Mutating a minibinder against an Endozoicomonas DUF4105 protein

The target was a DUF4105 domain-containing protein from Endozoicomonas.

Target sequence: MLLMIFFSAVTRSEEMTWEEIQSDPLDPRRSPIQQEGYLLYLAQLKQSGKSPETTVLEDIFKLSPERARECSDGHCKLKSRLVISSFSYWLERDVVHLLVFVSSKDWQEKFLREESERLLREKLGELQGQYSLEWQVYVNPPHKRTVGLAHAHIFLKGVSSEEIADQVKRILPFSKPGLEPW

Starting binder: MISEEERAEAVAKMRRMAREWKKENPNPFYHAEFIRQIIEIHLNQVKPRASPEQLAELRRDLEAILAEVEA

A model of the two together, with the target as the first chain:
Amino acid sequence: MLLMIFFSAVTRSEEMTWEEIQSDPLDPRRSPIQQEGYLLYLAQLKQSGKSPETTVLEDIFKLSPERARECSDGHCKLKSRLVISSFSYWLERDVVHLLVFVSSKDWQEKFLREESERLLREKLGELQGQYSLEWQVYVNPPHKRTVGLAHAHIFLKGVSSEEIADQVKRILPFSKPGLEPW
Amino acid sequence: MISEEERAEAVAKMRRMAREWKKENPNPFYHAEFIRQIIEIHLNQVKPRASPEQLAELRRDLEAILAEVEA
């Protein structure tokens, strides 16, 4: 009954709760306006002619265009970065969407999970202890991977006040910087 | 050069998106960032055919909407 399956999918027109994020399988989704914004971004990316991988290497890893191309071709020292997603999923109020990118197209899931935990403890461990933050690491299955560089989604629970939010934003950059000055 | 009509349409679209964003996504962590990213996307789209003065004026109009979201 394919119609029954479609009706079940429509009932998922709501934010992702922390309980859902901790369950497996996860159903990651964006609200209609988030999806509109994300599609605008993807259209701009396509128009630019840059690959998503090159874009991440330039924006998140701060590589020159030449170095980004070399890295995308596999000629790159392995690095990892923890950032705040600029195009988050539809999350309940005190959950923040982070990303860990690795400068490799080789999706070694165990390494990716371990590296994510290492970066989270390094960057947020003090804040975690101070405010009792929790996090969940999620790696998209192969068929949902839009960007070829290995990355994990991180859902950070407990960002419940402006004070905590400001501290997270001071520690971590967003995945997309604003436009360069003219 | 972009026309006054095109500029007004961009501002109207951004105001709609900002209202829908706050309605659908009450998480204040992301209010400014989402709108900021959409502003930058739109400015990039018009940049090849707009003067620096037109871009600055459009940016001011769009950033005024961002200030409303943050209020």

Nothing here was measured; every structure and outcome is a computed prediction.

1. The first variant was W21->V + F34->N + K47->R. The binder's W21 and F34 lay against target I33 and Q34, with F34 also reaching G37, while K47 had no lasting partner. With these mutations, predicted binding fell sharply. No reliable pose emerged, perhaps because removing both aromatic rings left too little to cover target I33.

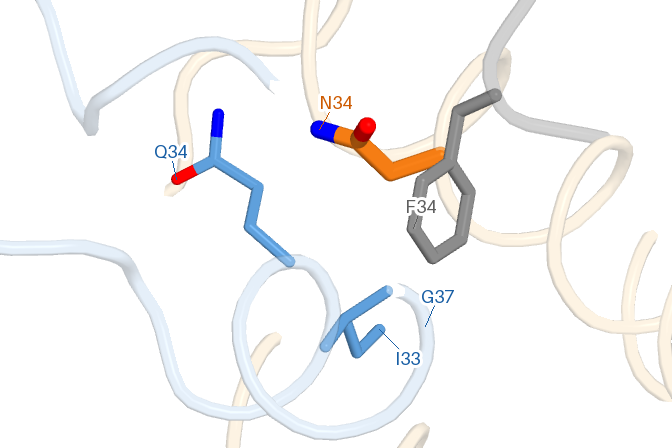
Binder F34->N beside target I33, Q34 and G37, with the old side chain gray, the new one orange and the target's residues blue. Here and below, any dashes link polar atoms that lie close in one sampled model; some don't hold up in repeat predictions, and the text doesn't count them.

2. Next came R16->K + N27->V + E33->W + N44->W. Binder R16 formed a salt bridge with target E36, and N27 hydrogen-bonded to the target backbone at R93 and V95. E33 met target S86 and F174, and N44 touched target Q44. The prediction flagged a large affinity loss. The binder could not be placed with confidence, so the cause was unclear, although valine cannot make asparagine's side-chain hydrogen bonds.

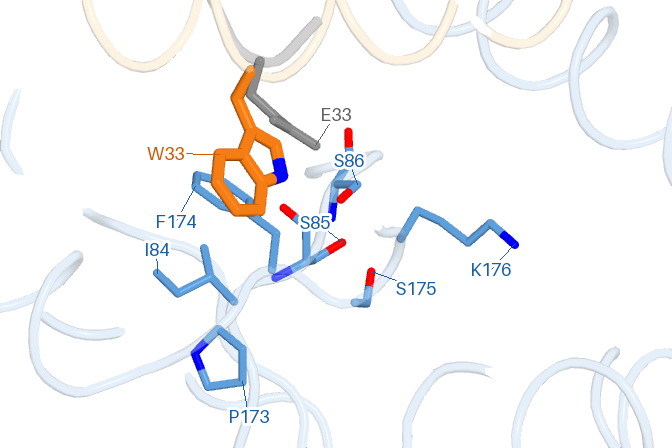
E33->W, laid onto the earlier design's pose, near target S86, F174 and K176.

3. In E33->W + R59->Y, the original glutamate hydrogen-bonded to target S86, and the arginine grazed target L179. Once both mutations were introduced, the design became a weaker binder in the model. W33 leaned on target K169 and F174 but lost the S86 bond, possibly a poor trade. Y59 found no stable contact.

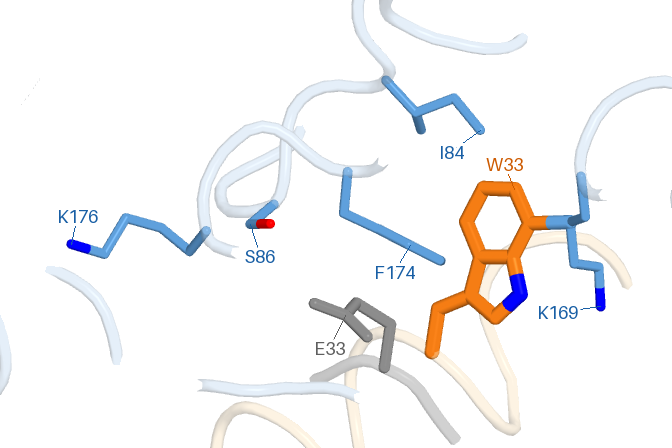
E33->W with target S86, K169 and F174.

4. E20->W + K47->V replaced the binder's free lysine and a glutamate that touched target I33 near the like-charged E36. Adding the pair was predicted to make binding much weaker, leaving the starting design in place. W20 still touched I33, but binder R16 lost its salt bridge and M17 came off target E36 and L40. The bulky ring may have unsettled the first helix.

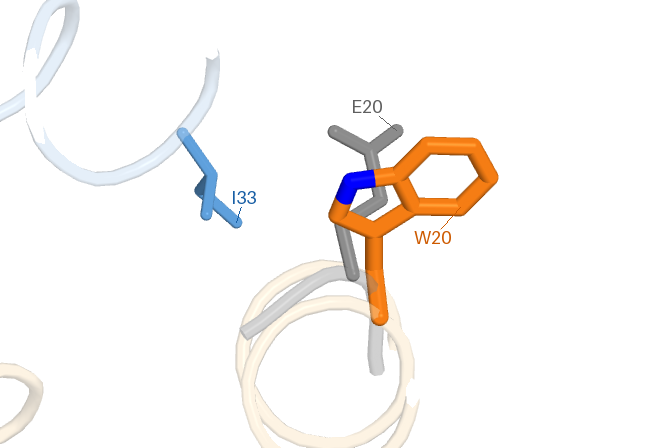
E20->W next to target I33.

5. Q45->F + K47->R changed two residues of the binder's second helix, neither in steady contact with the target. The pair was expected to raise affinity, and this became the best design so far. F45 settled against target L40, A43, Q44 and Q47, with a backbone hydrogen bond to Q47. Binder R47 remained unengaged, which suggested, without proving, that the new ring mattered more.

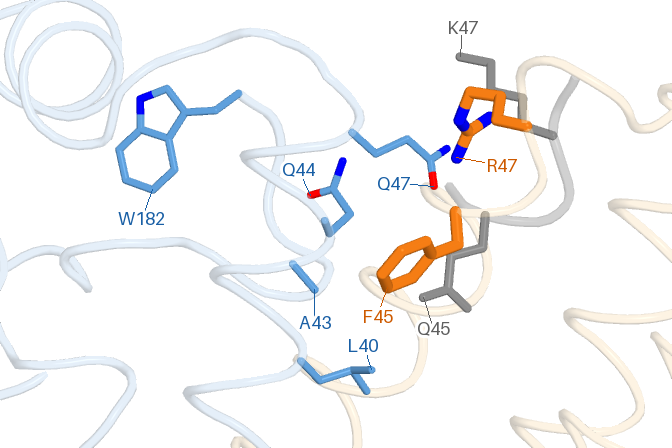
Q45->F + K47->R with target L40, A43, Q44, Q47 and W182.

6. N27->V + P28->Y + F45->N altered that ring and two binder loop residues resting on target R93. With these changes, modelled binding dropped steeply. Y28 reached target S160, S161 and E162, but the loop's hydrogen bonds to R93 and V95 disappeared, and N45 only brushed the target. Either loss could have contributed.

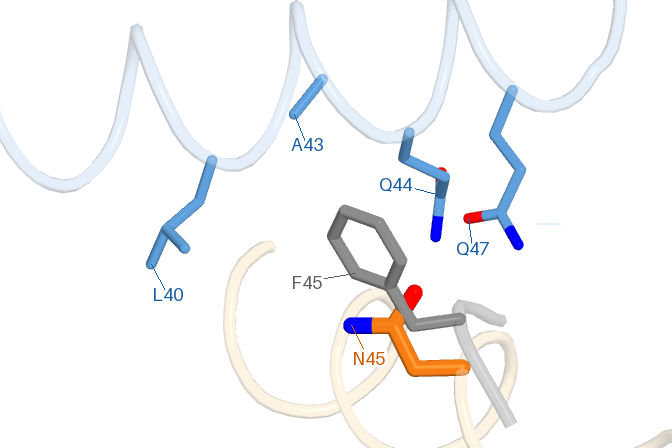
F45->N facing target L40, A43, Q44 and Q47.

7. E33->Q + I38->M + I41->T ran along the binder's second helix. E33 touched target F174, I38 covered target G37, and I41 met target L40, Y41, Q44 and F87. The prediction flagged an affinity gain, and all three mutations were carried forward. Q33 and M38 kept the same partners, while T41 retained only L40 and Q44. The contacts did not explain the gain, though removing a charge beside F174 may have helped.

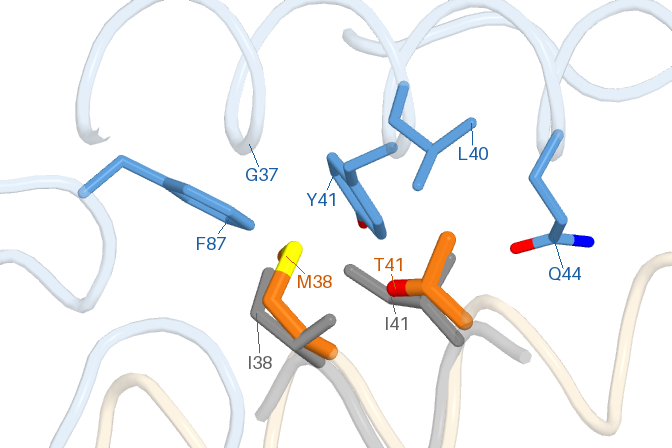
I41->T + I38->M among target G37, L40, Y41, Q44 and F87.

8. Before Q33->K + R36->N + Q37->I + E40->I, binder Q33 touched target F174, R36 was free, Q37 met target F87 and L179, and E40 also met L179. Once mutated, the design was predicted to bind about as tightly as before, and the changes were dropped. K33 bonded to the backbone of target K176, I37 touched target S86, F87 and K176, and N36 and I40 lay against L179. The added contacts apparently brought no net benefit.

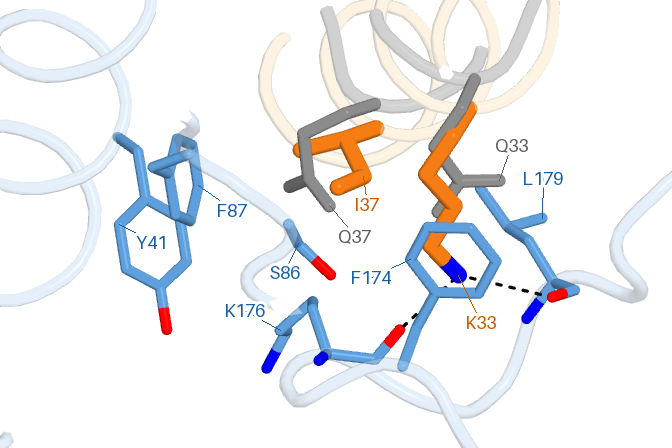
Q37->I + Q33->K near target S86, F87, F174, K176 and L179.

9. M17->R + Y30->T + F34->Y + E40->W spanned two binder helices. M17 covered target I33, E36 and L40, and Y30 touched target S88 and bonded to the H97 backbone. F34 sat on target I33 and G37, and E40 on target L179. Adding these mutations made computed binding far weaker, with no dependable pose. Placing a charge against nonpolar side chains, or crowding G37 with a hydroxyl, were possible causes.

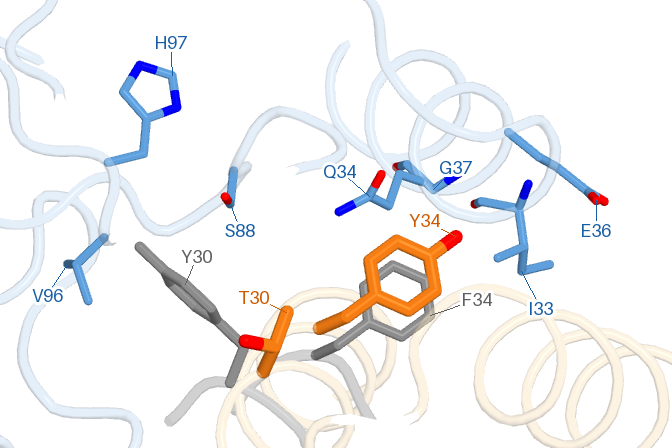
F34->Y + Y30->T, laid onto the earlier design's pose, with target I33, G37, S88 and H97.

10. In N27->Q + F29->I + H42->Y + F45->Y, binder F29 started in a pocket of target I84, V96, V159, A165, V168, K169 and F174. N27 bonded to the target's R93 backbone, H42 grazed target L40, and F45 covered the patch from L40 to Q47. The set was expected to lower affinity greatly. Q27 found other backbone partners, but I29 lost V159, F174 and a backbone bond to K169, and neither tyrosine held L40. An underfilled pocket was one plausible reason.

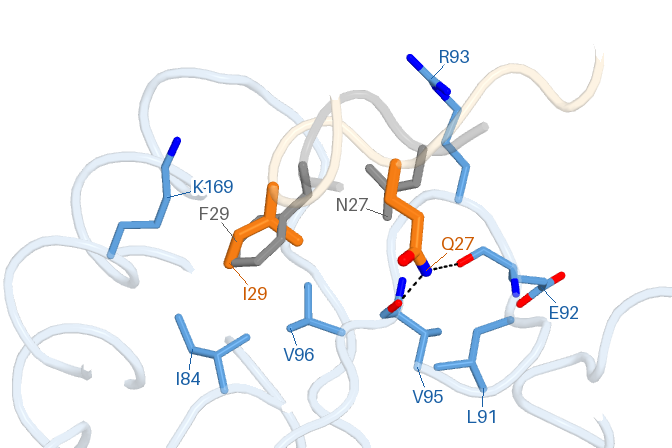
F29->I + N27->Q with target I84, E92, R93, V95, V96 and K169.

11. M38->Q + F45->Q replaced the binder side chains over target G37 and the L40 patch. When both were made, predicted binding went down. Q38 stayed on G37, but Q45 kept only target Q44, consistent with that patch preferring a nonpolar ring.

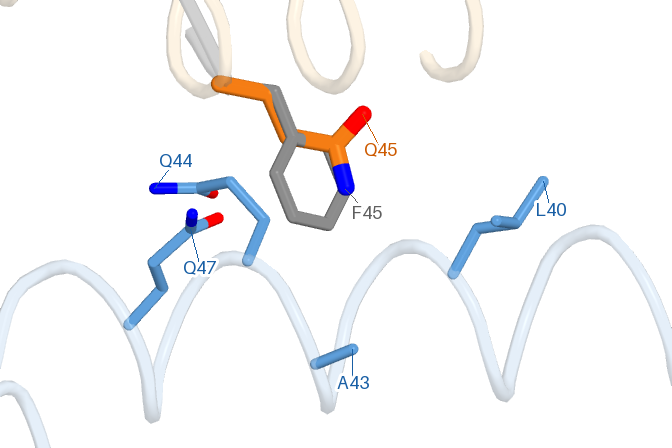
F45->Q beside target L40, A43, Q44 and Q47.

12. E24->D + N25->M + F29->A involved the binder's pocket residue, plus E24, which met target S31 and I33, and N25, which had a backbone bond to target R93. The model flagged a large loss of affinity. D24 kept its partners and M25 moved to target Q34, while A29 scarcely reached the pocket walls. The vacated space probably contributed.

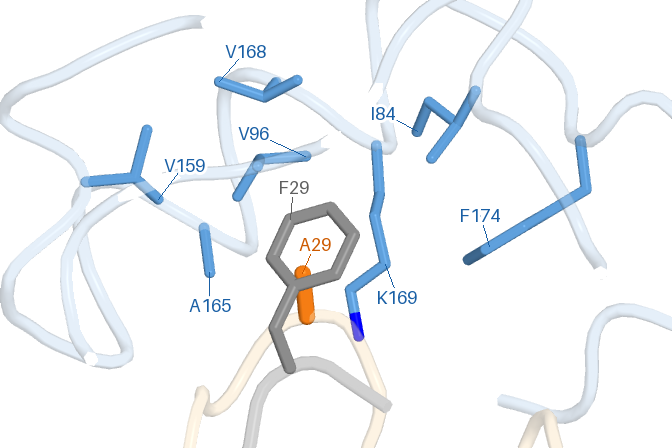
F29->A amid target I84, V96, V159, A165, V168, K169 and F174.

13. N25->W + N27->Y + M38->V swapped two binder asparagines bonded to target R93 and the methionine on target G37. Adding them was predicted to weaken binding greatly. Y27 rested on R93 without a hydrogen bond, and W25 and V38 made only glancing contacts. Bulk seemed a poor substitute for the loop's polar pairing.

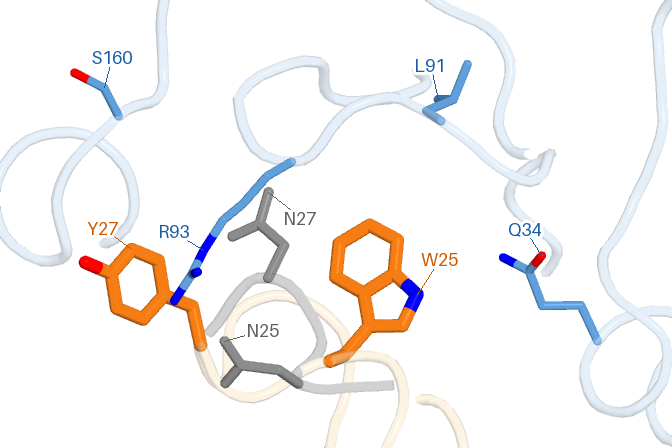
N27->Y + N25->W, with the old binder laid onto the new pose, near target Q34, L91, R93 and S160.

14. E24->H + R36->I changed the binder's glutamate at target S31 and I33, and an unengaged arginine. Adding these made little difference to predicted binding, so neither was kept. H24 preserved the S31 bond and touched target W90, while I36 reached target G178 and L179. As in variant 8, extra packing near L179 appeared to offer little.

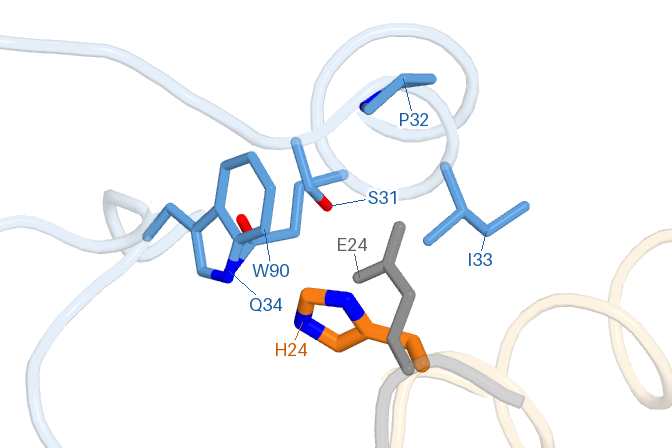
E24->H near target S31, I33 and W90.

15. In M14->V + W21->H + E24->Q + Y30->F, binder M14 had no regular partner, W21 touched target I33 and Q34, E24 met target S31 and I33, and Y30 met target S88 and H97. The combination was expected to raise affinity and was kept. F30 gave up a hydrogen bond but nestled against target I84, S88, V96, H97 and F174. Q24 kept S31 and added backbone-mediated bonds with target I33 and W90. H21 retained I33, and V14 stayed free. Better nonpolar packing and less negative charge near target E36 may both have helped, but no mutation was tested alone.

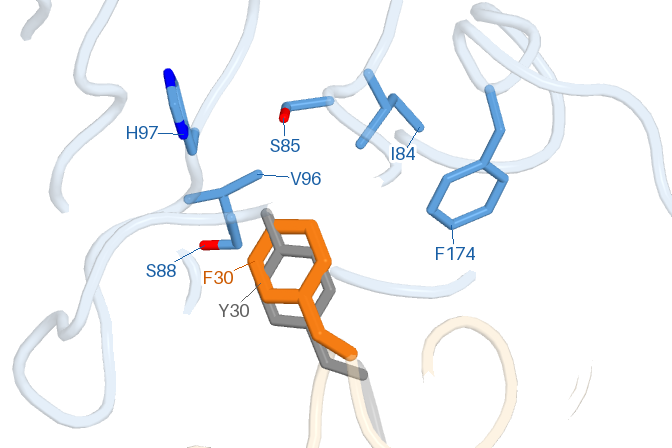
Y30->F among target I84, S88, V96, H97 and F174.

Variant 15 was the best overall, with far better predicted binding than the start. It carried M14->V + W21->H + E24->Q + Y30->F + E33->Q + I38->M + I41->T + Q45->F + K47->R.

Final binder: MISEEERAEAVAKVRRMAREHKKQNPNPFFHAQFIRQMIETHLNFVRPRASPEQLAELRRDLEAILAEVEA

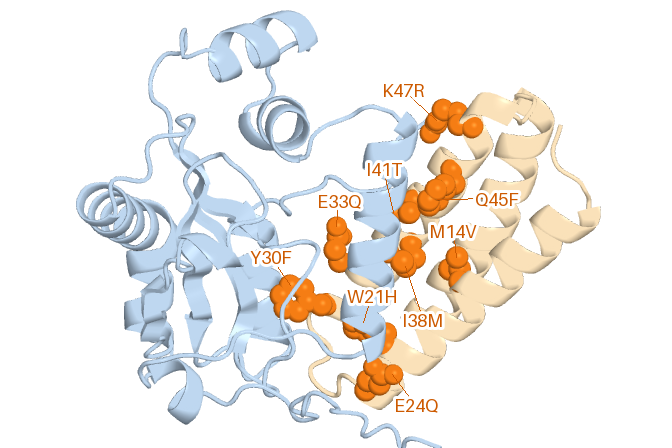
The final complex, with the target pale blue, the binder pale orange and the side chains that differ from the start as orange spheres.

Because mutations always came in groups, preferences at single positions remain inferences. The predictions favored phenylalanine at binder positions 29 and 30, in and beside the target's pocket around I84, V96 and F174, and at 45, against target L40 to Q47. They also favored keeping binder F34 over target I33 and G37, with M17 nearby. Around these nonpolar anchors, the preferred binder residues were polar: N27 for the target backbone near R93, Q24 for target S31, Q33 for target S86, and R16 for target E36.

The predictions went against variants that shrank binder F29, made position 45 more polar, replaced N27, or put tryptophan at 20 or 33. They favored filling the target's hydrophobic sites while leaving the binder loop's hydrogen bonds intact.